A nanobody against the glycine cleavage system H protein

An aspartate on a strand of the glycine cleavage system H protein from Alphaproteobacteria marks the site considered here. Around it, other acidic side chains mingle with valines, alanines and aromatic rings, so a binder meets both negative charge and nonpolar surface. The binder is a nanobody of 121 residues. Every structure and binding outcome described here is computed, not measured.

The target sequence is: MIKYSEDHEWIDLNDDTGTVGISPHAIEQLGDIVFVELPDVGINVDKGDAVAVFESVKAASDIYSPASGEIIEVNTALLDDLTAITPEAAMDCWLFKVKVSDASDLDDMMDDAAYKAMIA

The starting nanobody is: EVQLLESGGGLVQPGGSLRLSCAASGFKFNKNEMYWVRQAPGKGPEWVSTITAFRDRTYYADSVKGRFTISRDNSKNTLYLQMNSLRAEDTAVYYCAKALSLFIDLDSVYRGQGTLVTVSS

Predicted structure:
Amino acid sequence: MIKYSEDHEWIDLNDDTGTVGISPHAIEQLGDIVFVELPDVGINVDKGDAVAVFESVKAASDIYSPASGEIIEVNTALLDDLTAITPEAAMDCWLFKVKVSDASDLDDMMDDAAYKAMIA
Amino acid sequence: EVQLLESGGGLVQPGGSLRLSCAASGFKFNKNEMYWVRQAPGKGPEWVSTITAFRDRTYYADSVKGRFTISRDNSKNTLYLQMNSLRAEDTAVYYCAKALSLFIDLDSVYRGQGTLVTVSS
């Protein structure tokens, strides 16, 4: 089940493991990505904490965790080829996995239809 | 309520230096990107510098790169701008700012009243 935040992060929660990335819209707005910094595995984060940075030719932006929990995995393969980070590939370009401590963190997030309405 | 209060502006000769401060309250300062924006008389706002919440990465407009340094003290909820080698074109009201959305839109930011920097010989 995929949910979206107002900050354009997506989270795909399976059991207590949330896979987090940024939306196609966010990548489209950022443009060509030239630098990504990912969080350290093993840290605990709160919902709304800045946990990563994307830098494009146009801008740099913090990426916020949509849920509280422990960072259990980061996508280091993503750093091997930043040109693969495109709007078309956004849902495959996951950034980190969080072991979600409270699934109710997702209750205020949007499904796909609501998110598409917000960015229209 | 978000509150931002800039200080440290003044009159300085070309080549001089100033350090601006911004006291922040009403939000989680250490969890937010912070910005300096300036507005010269009769001109639109101009982005000057950014500092990220994640690991304090810093970015600068080409017009100030190498001369200005953004920094923050999260324990004091204070943002700084060290301005060196000042030029007449740096004359402006300087604002610290917090974005309303994922990307800064200079017309849609929380900002304070600003502090005037005048660079004049």
């Amino acid at each position: 089940m995929i949910k979206y935040s107002e900050d354009h992060e997506w989270i795909d929660l399976n059991d207590d493991t949330g896979t987090v990335g940024i939306s196609p819209h966010a990548i489209e707005q950022l443009g060509d990505i030239v630098f990504v910094e990912l969080p350290d595995v093993g840290i605990n984060v709160d919902k709304g904490d800045a946990v990563a940075v994307f830098e494009s030719v146009k801008a740099a932006s913090d990426i916020y965790s949509p849920a509280s929990g422990e960072i259990i995995e980061v996508n280091t393969a993503l750093l091997d080829d930043l040109t693969a980070i495109t709007p078309e590939a956004a849902m495959d370009c996951w950034l980190f996995k969080v072991k979600v401590s409270d699934a109710s963190d997702l209750d205020d997030m949007m499904d796909d239809a609501a998110y598409k309405a917000m960015i229209a | 309520e978000v509150q931002l209060l800039e200080s440290g502006g003044g009159l300085v000769q070309p080549g001089g230096s100033l350090r601006l401060s911004c006291a922040a309250s009403g939000f989680k300062f250490n969890k937010n990107e912070m910005y300096w924006v300036r507005q010269a008389p009769g001109k639109g706002p101009e982005w000057v510098s950014t500092i990220t919440a994640f690991r304090d990465r810093t970015y600068y407009a080409d017009s100030v790169k190498g001369r200005f340094t953004i920094s923050r003290d999260n324990s004091k909820n204070t943002l700084y701008l060290q301005m060196n080698s000042l030029r007449a074109e740096d004359t402006a009201v300087y604002y610290c700012a917090k974005a309303l959305s994922l990307f800064i839109d200079l017309d849609s930011v929380y900002r304070g009243q600003g502090t005037l920097v005048t660079v004049s010989s």

Numbering runs sequentially along each chain and follows no antibody scheme. The aspartate is target Asp62, which in the starting model hydrogen bonds with the backbone of the nanobody's second binding loop, CDR2. From CDR1, Lys31 forms a salt bridge with target Asp49, while CDR3 lays Leu102 and Phe103 against target His8, Ala26, Gln29 and Leu30. Each mutant is made from, and compared with, the best design so far, called the parent.

The first mutant swaps phenylalanine 54 to leucine and arginine 57 to lysine in CDR2, with leucine 102 to phenylalanine and phenylalanine 103 to aspartate in CDR3: a worse binder, by prediction. In the parent, Phe54 covers a largely nonpolar target patch around Val51 and Val53, and Arg57 pairs with target Glu37. The mutant cannot be placed reliably on the target, so its contacts are unknown and no single swap can be blamed. The parent stays.

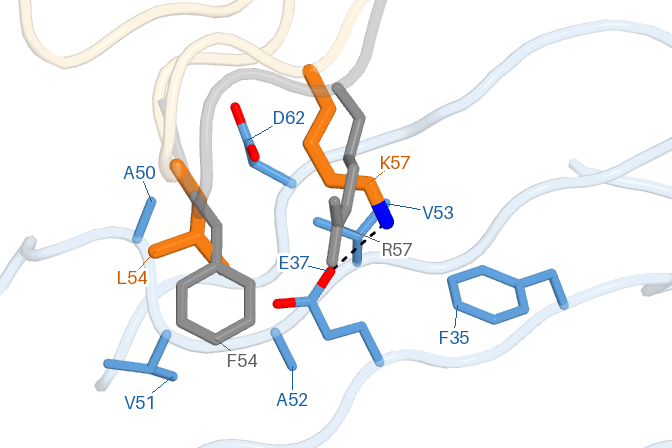
Phenylalanine 54 to leucine and arginine 57 to lysine, with old side chains in gray, new ones in orange, and target residues, including Glu37, Val53 and Asp62, in blue. In every panel, a dashed line is a polar contact in that particular model; only those that persist from model to model count as bonds in the text.

With arginine 55 to tyrosine, in CDR2, predicted binding is on par with the parent's. The arginine forms salt bridges with target Glu37 and Asp40, which the tyrosine only grazes, and binder Phe54 loses target Leu38. Elsewhere, binder Trp47, Thr50 and Thr52 gain contacts with target Ala59, Ala60 and Asp62, respectively. These gains may offset the lost charge pairing. The swap is not kept.

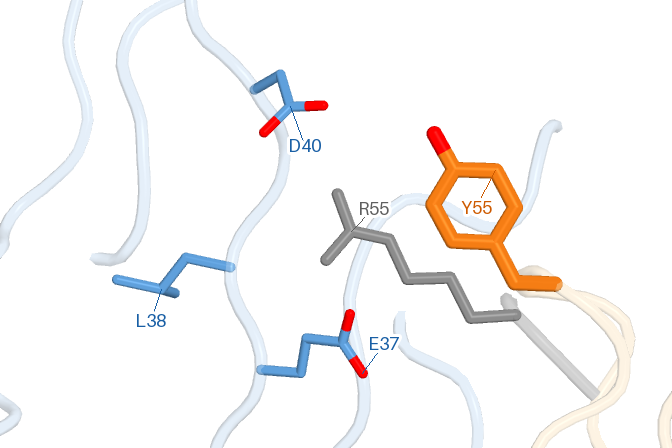
Arginine 55 to tyrosine, beside target Glu37, Leu38 and Asp40.

For modelled binding, glutamate 33 to alanine, in CDR1, is beneficial. The glutamate rests on target Ser61 and hydrogen bonds to the backbone of target Asp62, but this holds its negative charge close to the aspartate's. Alanine only brushes target Asp62 and Tyr64. Meanwhile the binder's framework residue Trp47 settles against target Lys58 and Ala59, and binder Tyr59 reaches target Phe35. Relief from repulsion and crowding seems to be worth more than the hydrogen bond. This mutant becomes the parent.

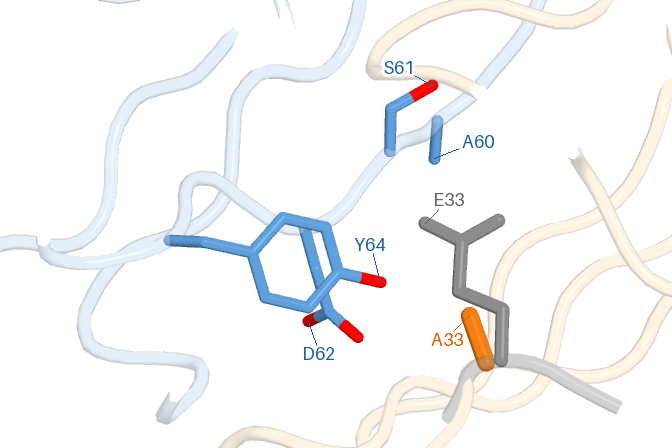
Glutamate 33 to alanine, with target Ala60, Ser61, Asp62 and Tyr64.

Against this parent, aspartate 105 to asparagine, in CDR3, is expected to tie. The aspartate has no lasting contact with the target, and the asparagine just skims target Gln29. Removing a negative charge probably matters little where that charge has no close neighbour across the interface. The parent is unchanged.

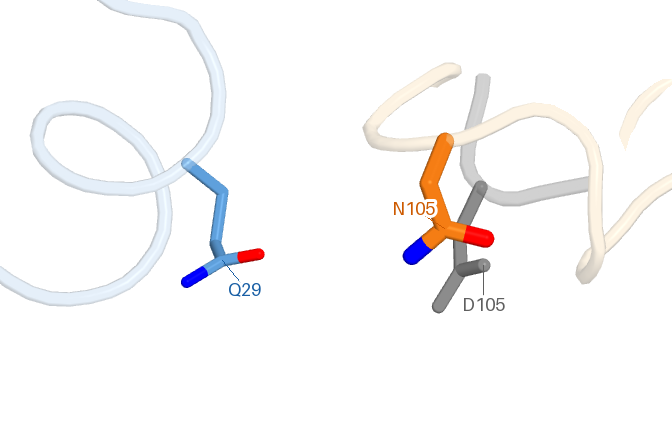
Aspartate 105 to asparagine, near target Gln29.

If phenylalanine 103 to histidine is built into CDR3, the target is predicted to find the nanobody a looser partner. The phenyl ring lies against target His8, Ala26, Gln29 and Leu30, whereas the smaller, more polar imidazole makes only glancing contact with target His25. The effect spreads: binder Phe54 loses target Leu38 and Pro39, and binder Leu102 loses its backbone hydrogen bond to target Ser61. A new backbone hydrogen bond between binder Ala33 and target Asp62 apparently cannot compensate, and Phe103 stays.

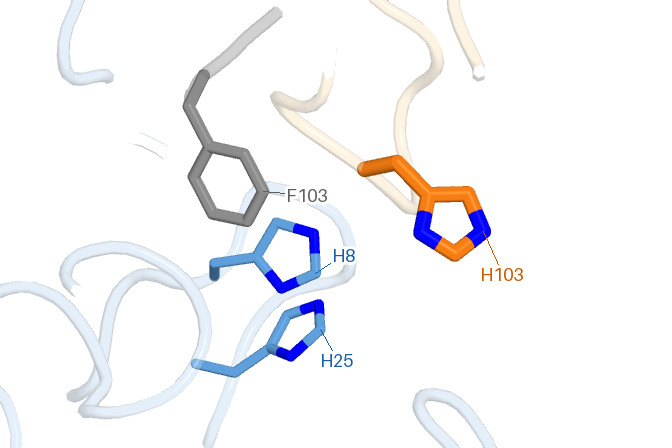
Phenylalanine 103 to histidine, with the old binder laid onto the new pose near target His8 and His25.

If the binder takes on phenylalanine 103 to arginine, its engagement is expected to be impaired. Arginine finds no stable partner to replace the ring's packing. Binder Trp47 also lets go of target Lys58 and Ala59, and binder Tyr59 of target Phe35. Together with the histidine result, this suggests that the position needs a nonpolar side chain, however acidic the target is overall. The swap is dropped.

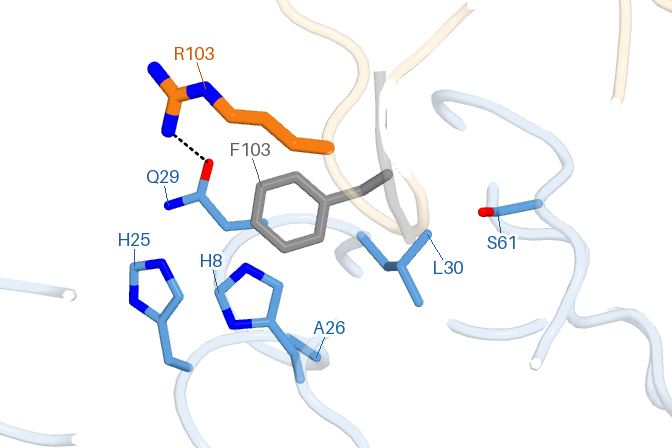
Phenylalanine 103 to arginine, with target residues including His8, Ala26, Gln29 and Leu30.

Phenylalanine 54 to leucine, now on its own, gives a worse predicted binder. Leucine keeps the backbone hydrogen bond to target Asp62 and still touches target Val51, Ala52 and Val53. It no longer reaches target Glu37, Leu38, Pro39 or Ala50. Hydrophobicity alone seems insufficient here, since a broad, flat ring can span a patch that a shorter, branched chain only partly covers. Phe54 is retained.

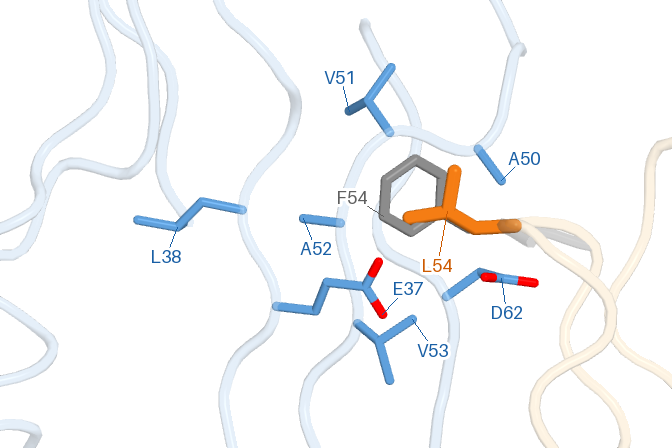
Phenylalanine 54 to leucine, with target Glu37, Leu38, Ala50 to Val53, and Asp62.

For the mutant carrying tyrosine 59 to phenylalanine, in CDR2, computed binding is stronger than the parent's. Both rings sit against target Phe35, Val53, Glu55 and Ala60, so the local contacts do not explain the gain. One possibility is that the tyrosine hydroxyl is costly to shield from water when it has no hydrogen bond to the target. CDR3 also adjusts, as Phe103 gains target Ala59, Ile104 gains target His8 and Gln29, and Leu102 gives up its backbone hydrogen bond to target Ser61. Phe59 joins Ala33 in the parent.

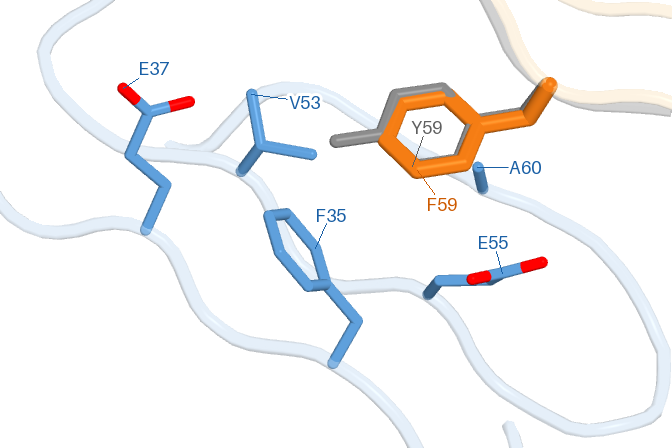
Tyrosine 59 to phenylalanine, among target Phe35, Glu37, Val53, Glu55 and Ala60.

Threonine 52 to serine, also in CDR2, benefits predicted binding. Threonine presses against target Val53 and Asp62, while serine makes a hydrogen bond to that aspartate, and binder Ala33 now packs against it too. Serine has the same hydroxyl without the neighbouring methyl group, which plausibly lets it turn toward the aspartate in a confined space. The swap is carried forward.

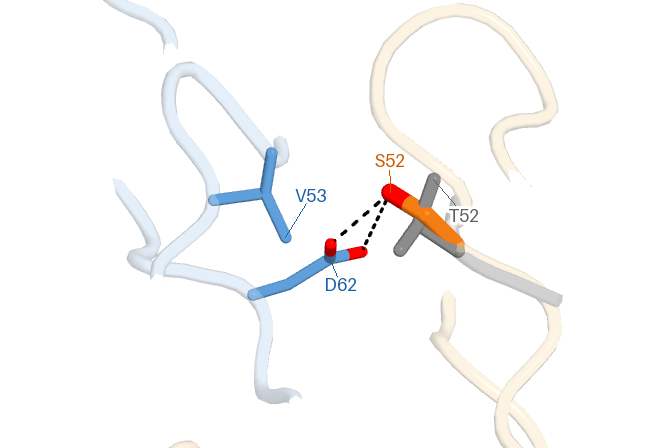
Threonine 52 to serine, beside target Val53 and Asp62.

Against the new parent, alanine 33 to tyrosine is predicted to lose by a wide margin. Alanine sits against target Asp62 and has a backbone hydrogen bond to target Tyr64. Tyrosine keeps these, adds packing with target Ser61 and Tyr64, and hydrogen bonds to that serine. However, the bond from binder Ser52 to target Asp62 disappears. The large ring probably crowds the aspartate's surroundings, so that added contact comes at the price of a better fit. Ala33 stays.

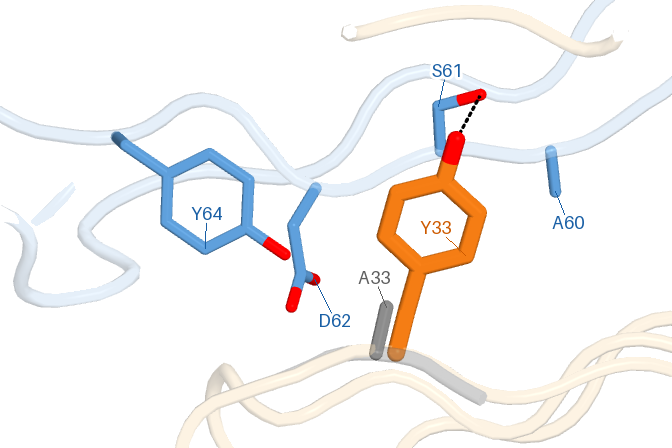
Alanine 33 to tyrosine, with target Ala60, Ser61, Asp62 and Tyr64.

If serine 52 to glutamine is introduced, the target is expected to find the nanobody a far looser partner. No dependable model of the complex emerges, so nothing can be said about what replaces the serine's hydrogen bond to target Asp62. Glutamine can also donate hydrogen bonds, but it is much longer. Since serine outperforms threonine as well, limited room is a reasonable inference. The parent keeps Ser52.

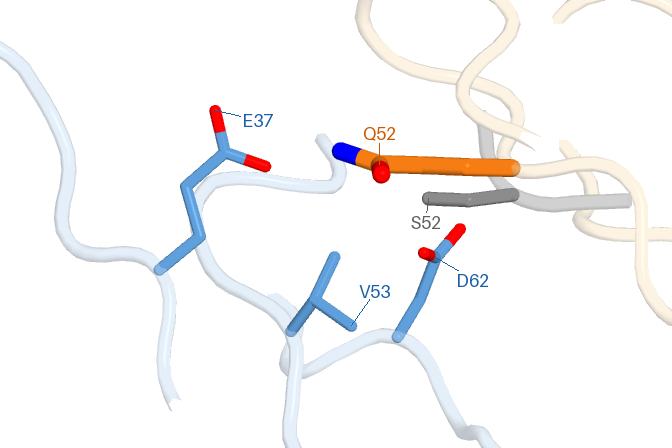
Serine 52 to glutamine, with target Glu37, Val53 and Asp62.

If the binder takes on asparagine 32 to glutamate, phenylalanine 59 to leucine, leucine 100 to phenylalanine and leucine 102 to proline, its modelled engagement is severely impaired. Position 32 in CDR1 and position 100 in CDR3 remain at the fringe, near target Tyr64 and Asp7, respectively. Binder Leu59 fails to reach target Phe35. Binder Pro102 keeps target Ala26 but trades target His8 and Ser61 for Leu30. Lost aromatic packing, a constrained loop and added negative charge could each contribute, and their effects cannot be separated. None of these swaps is kept.

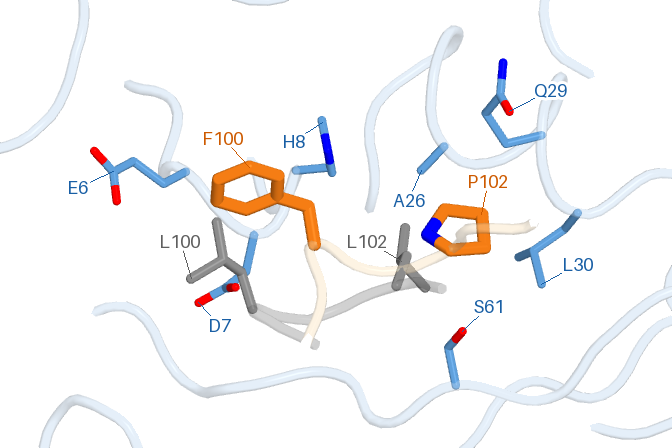
Leucine 102 to proline and leucine 100 to phenylalanine, with target residues including Asp7, His8, Ala26, Leu30 and Ser61.

Arginine 57 to asparagine, in CDR2, makes a worse binder in the prediction. The salt bridge with target Glu37 becomes a hydrogen bond to the same residue. The partner is preserved, but a neutral amide lacks the attraction between opposite charges, which likely accounts for the loss. Arg57 remains.

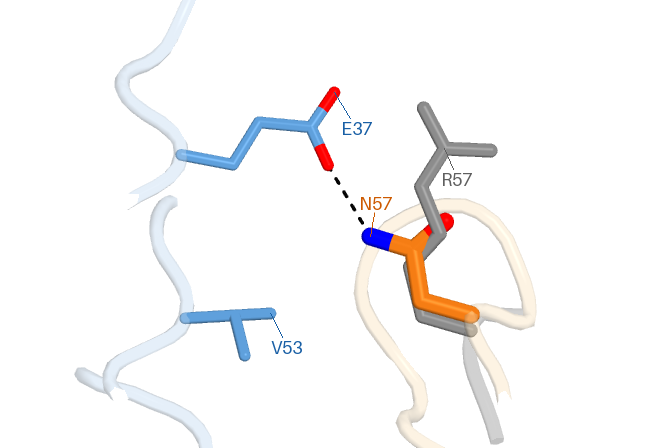
Arginine 57 to asparagine, beside target Glu37 and Val53.

The next mutant combines alanine 99 to glutamate, serine 101 to glycine, aspartate 105 to asparagine and leucine 106 to phenylalanine, all in CDR3, and its predicted binding is stronger than the parent's. The contacts offer no explanation. Binder Glu99 brings a like charge near target Asp7, Gly101 loses the serine's faint touch on that residue, and binder positions 105 and 106 have no persistent contact before or after. A change in the loop's shape or flexibility is possible. No individual swap earns the credit, and Asn105 alone makes no evident difference in an earlier parent. All four are carried forward.

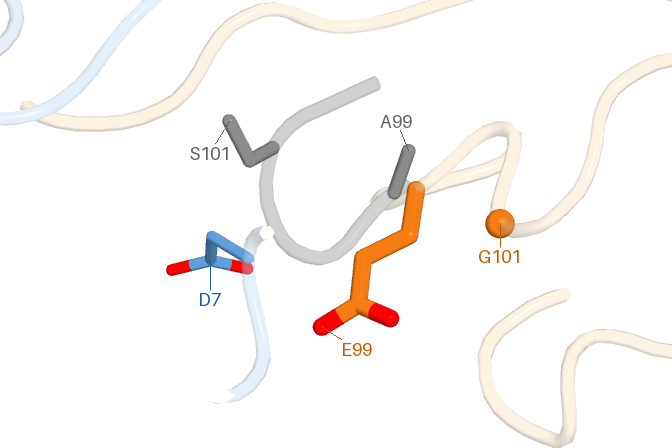
Serine 101 to glycine and alanine 99 to glutamate near target Asp7, with the old binder laid onto the new pose.

For computed binding, the combination of lysine 31 to serine, alanine 33 to leucine, phenylalanine 59 to leucine and leucine 100 to asparagine is very harmful. Binder position 31 exchanges its salt bridge with target Asp49 for a backbone hydrogen bond to target Tyr64. Binder Leu33 meets target Ser61 in place of Asp62, binder Leu59 touches only target Glu55 and Ala59, and binder Asn100 stays peripheral. The whole nanobody shifts, and its Trp47 leaves target Lys58, Ala59 and Ala60. Binder Arg57 gains target Phe35 and Glu55, and binder Phe54 a backbone hydrogen bond to target Asp62, but these seem a poor return. The damage cannot be assigned to any one swap, and the parent stands.

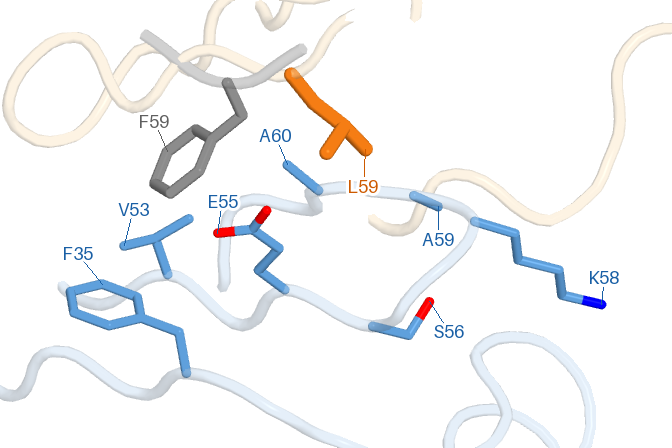
Phenylalanine 59 to leucine, with target residues including Phe35, Val53, Glu55, Ala59 and Ala60.

The best design overall thus carries Ala33, Ser52, Phe59, Glu99, Gly101, Asn105 and Phe106. It is predicted to bind far better than the starting nanobody, and its interface is modelled with confidence.

Its sequence is: EVQLLESGGGLVQPGGSLRLSCAASGFKFNKNAMYWVRQAPGKGPEWVSTISAFRDRTFYADSVKGRFTISRDNSKNTLYLQMNSLRAEDTAVYYCAKELGLFINFDSVYRGQGTLVTVSS

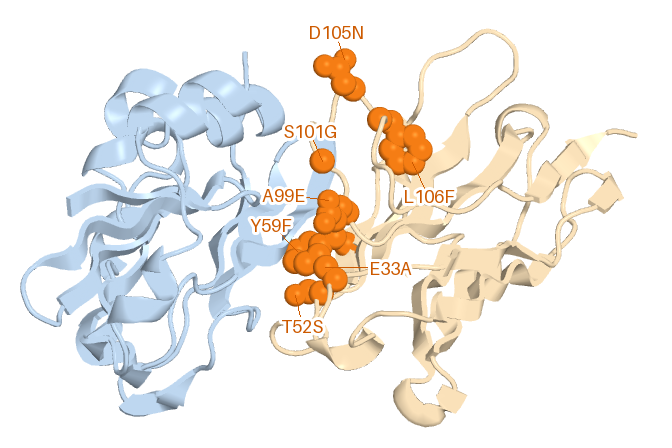
The whole final complex, with the target in pale blue, the binder in pale orange and the side chains that differ from the start as orange spheres.

The predictions favor a binder that surrounds target Asp62 with small residues: alanine at 33, a serine hydroxyl at 52 and a backbone hydrogen bond from Ala53. They favor phenyl rings at binder positions 54 and 59 to cover the nonpolar surface around target Val53, supported by binder Trp47 and Thr50 near target Ala60. Phenylalanine is also preferred at binder position 103, although its partners change as the design evolves and it ends against target Ala59. Positive charges suit the places where an acid is within reach, with binder Lys31 facing target Asp49, Arg57 facing target Glu37, and the more replaceable Arg55 facing target Glu37 and Asp40. The same predictions argue against an acidic or bulky residue at binder position 33, a side chain larger than serine at 52, leucine in place of the ring at 54, a short neutral amide at 57, and a polar or charged residue at 103.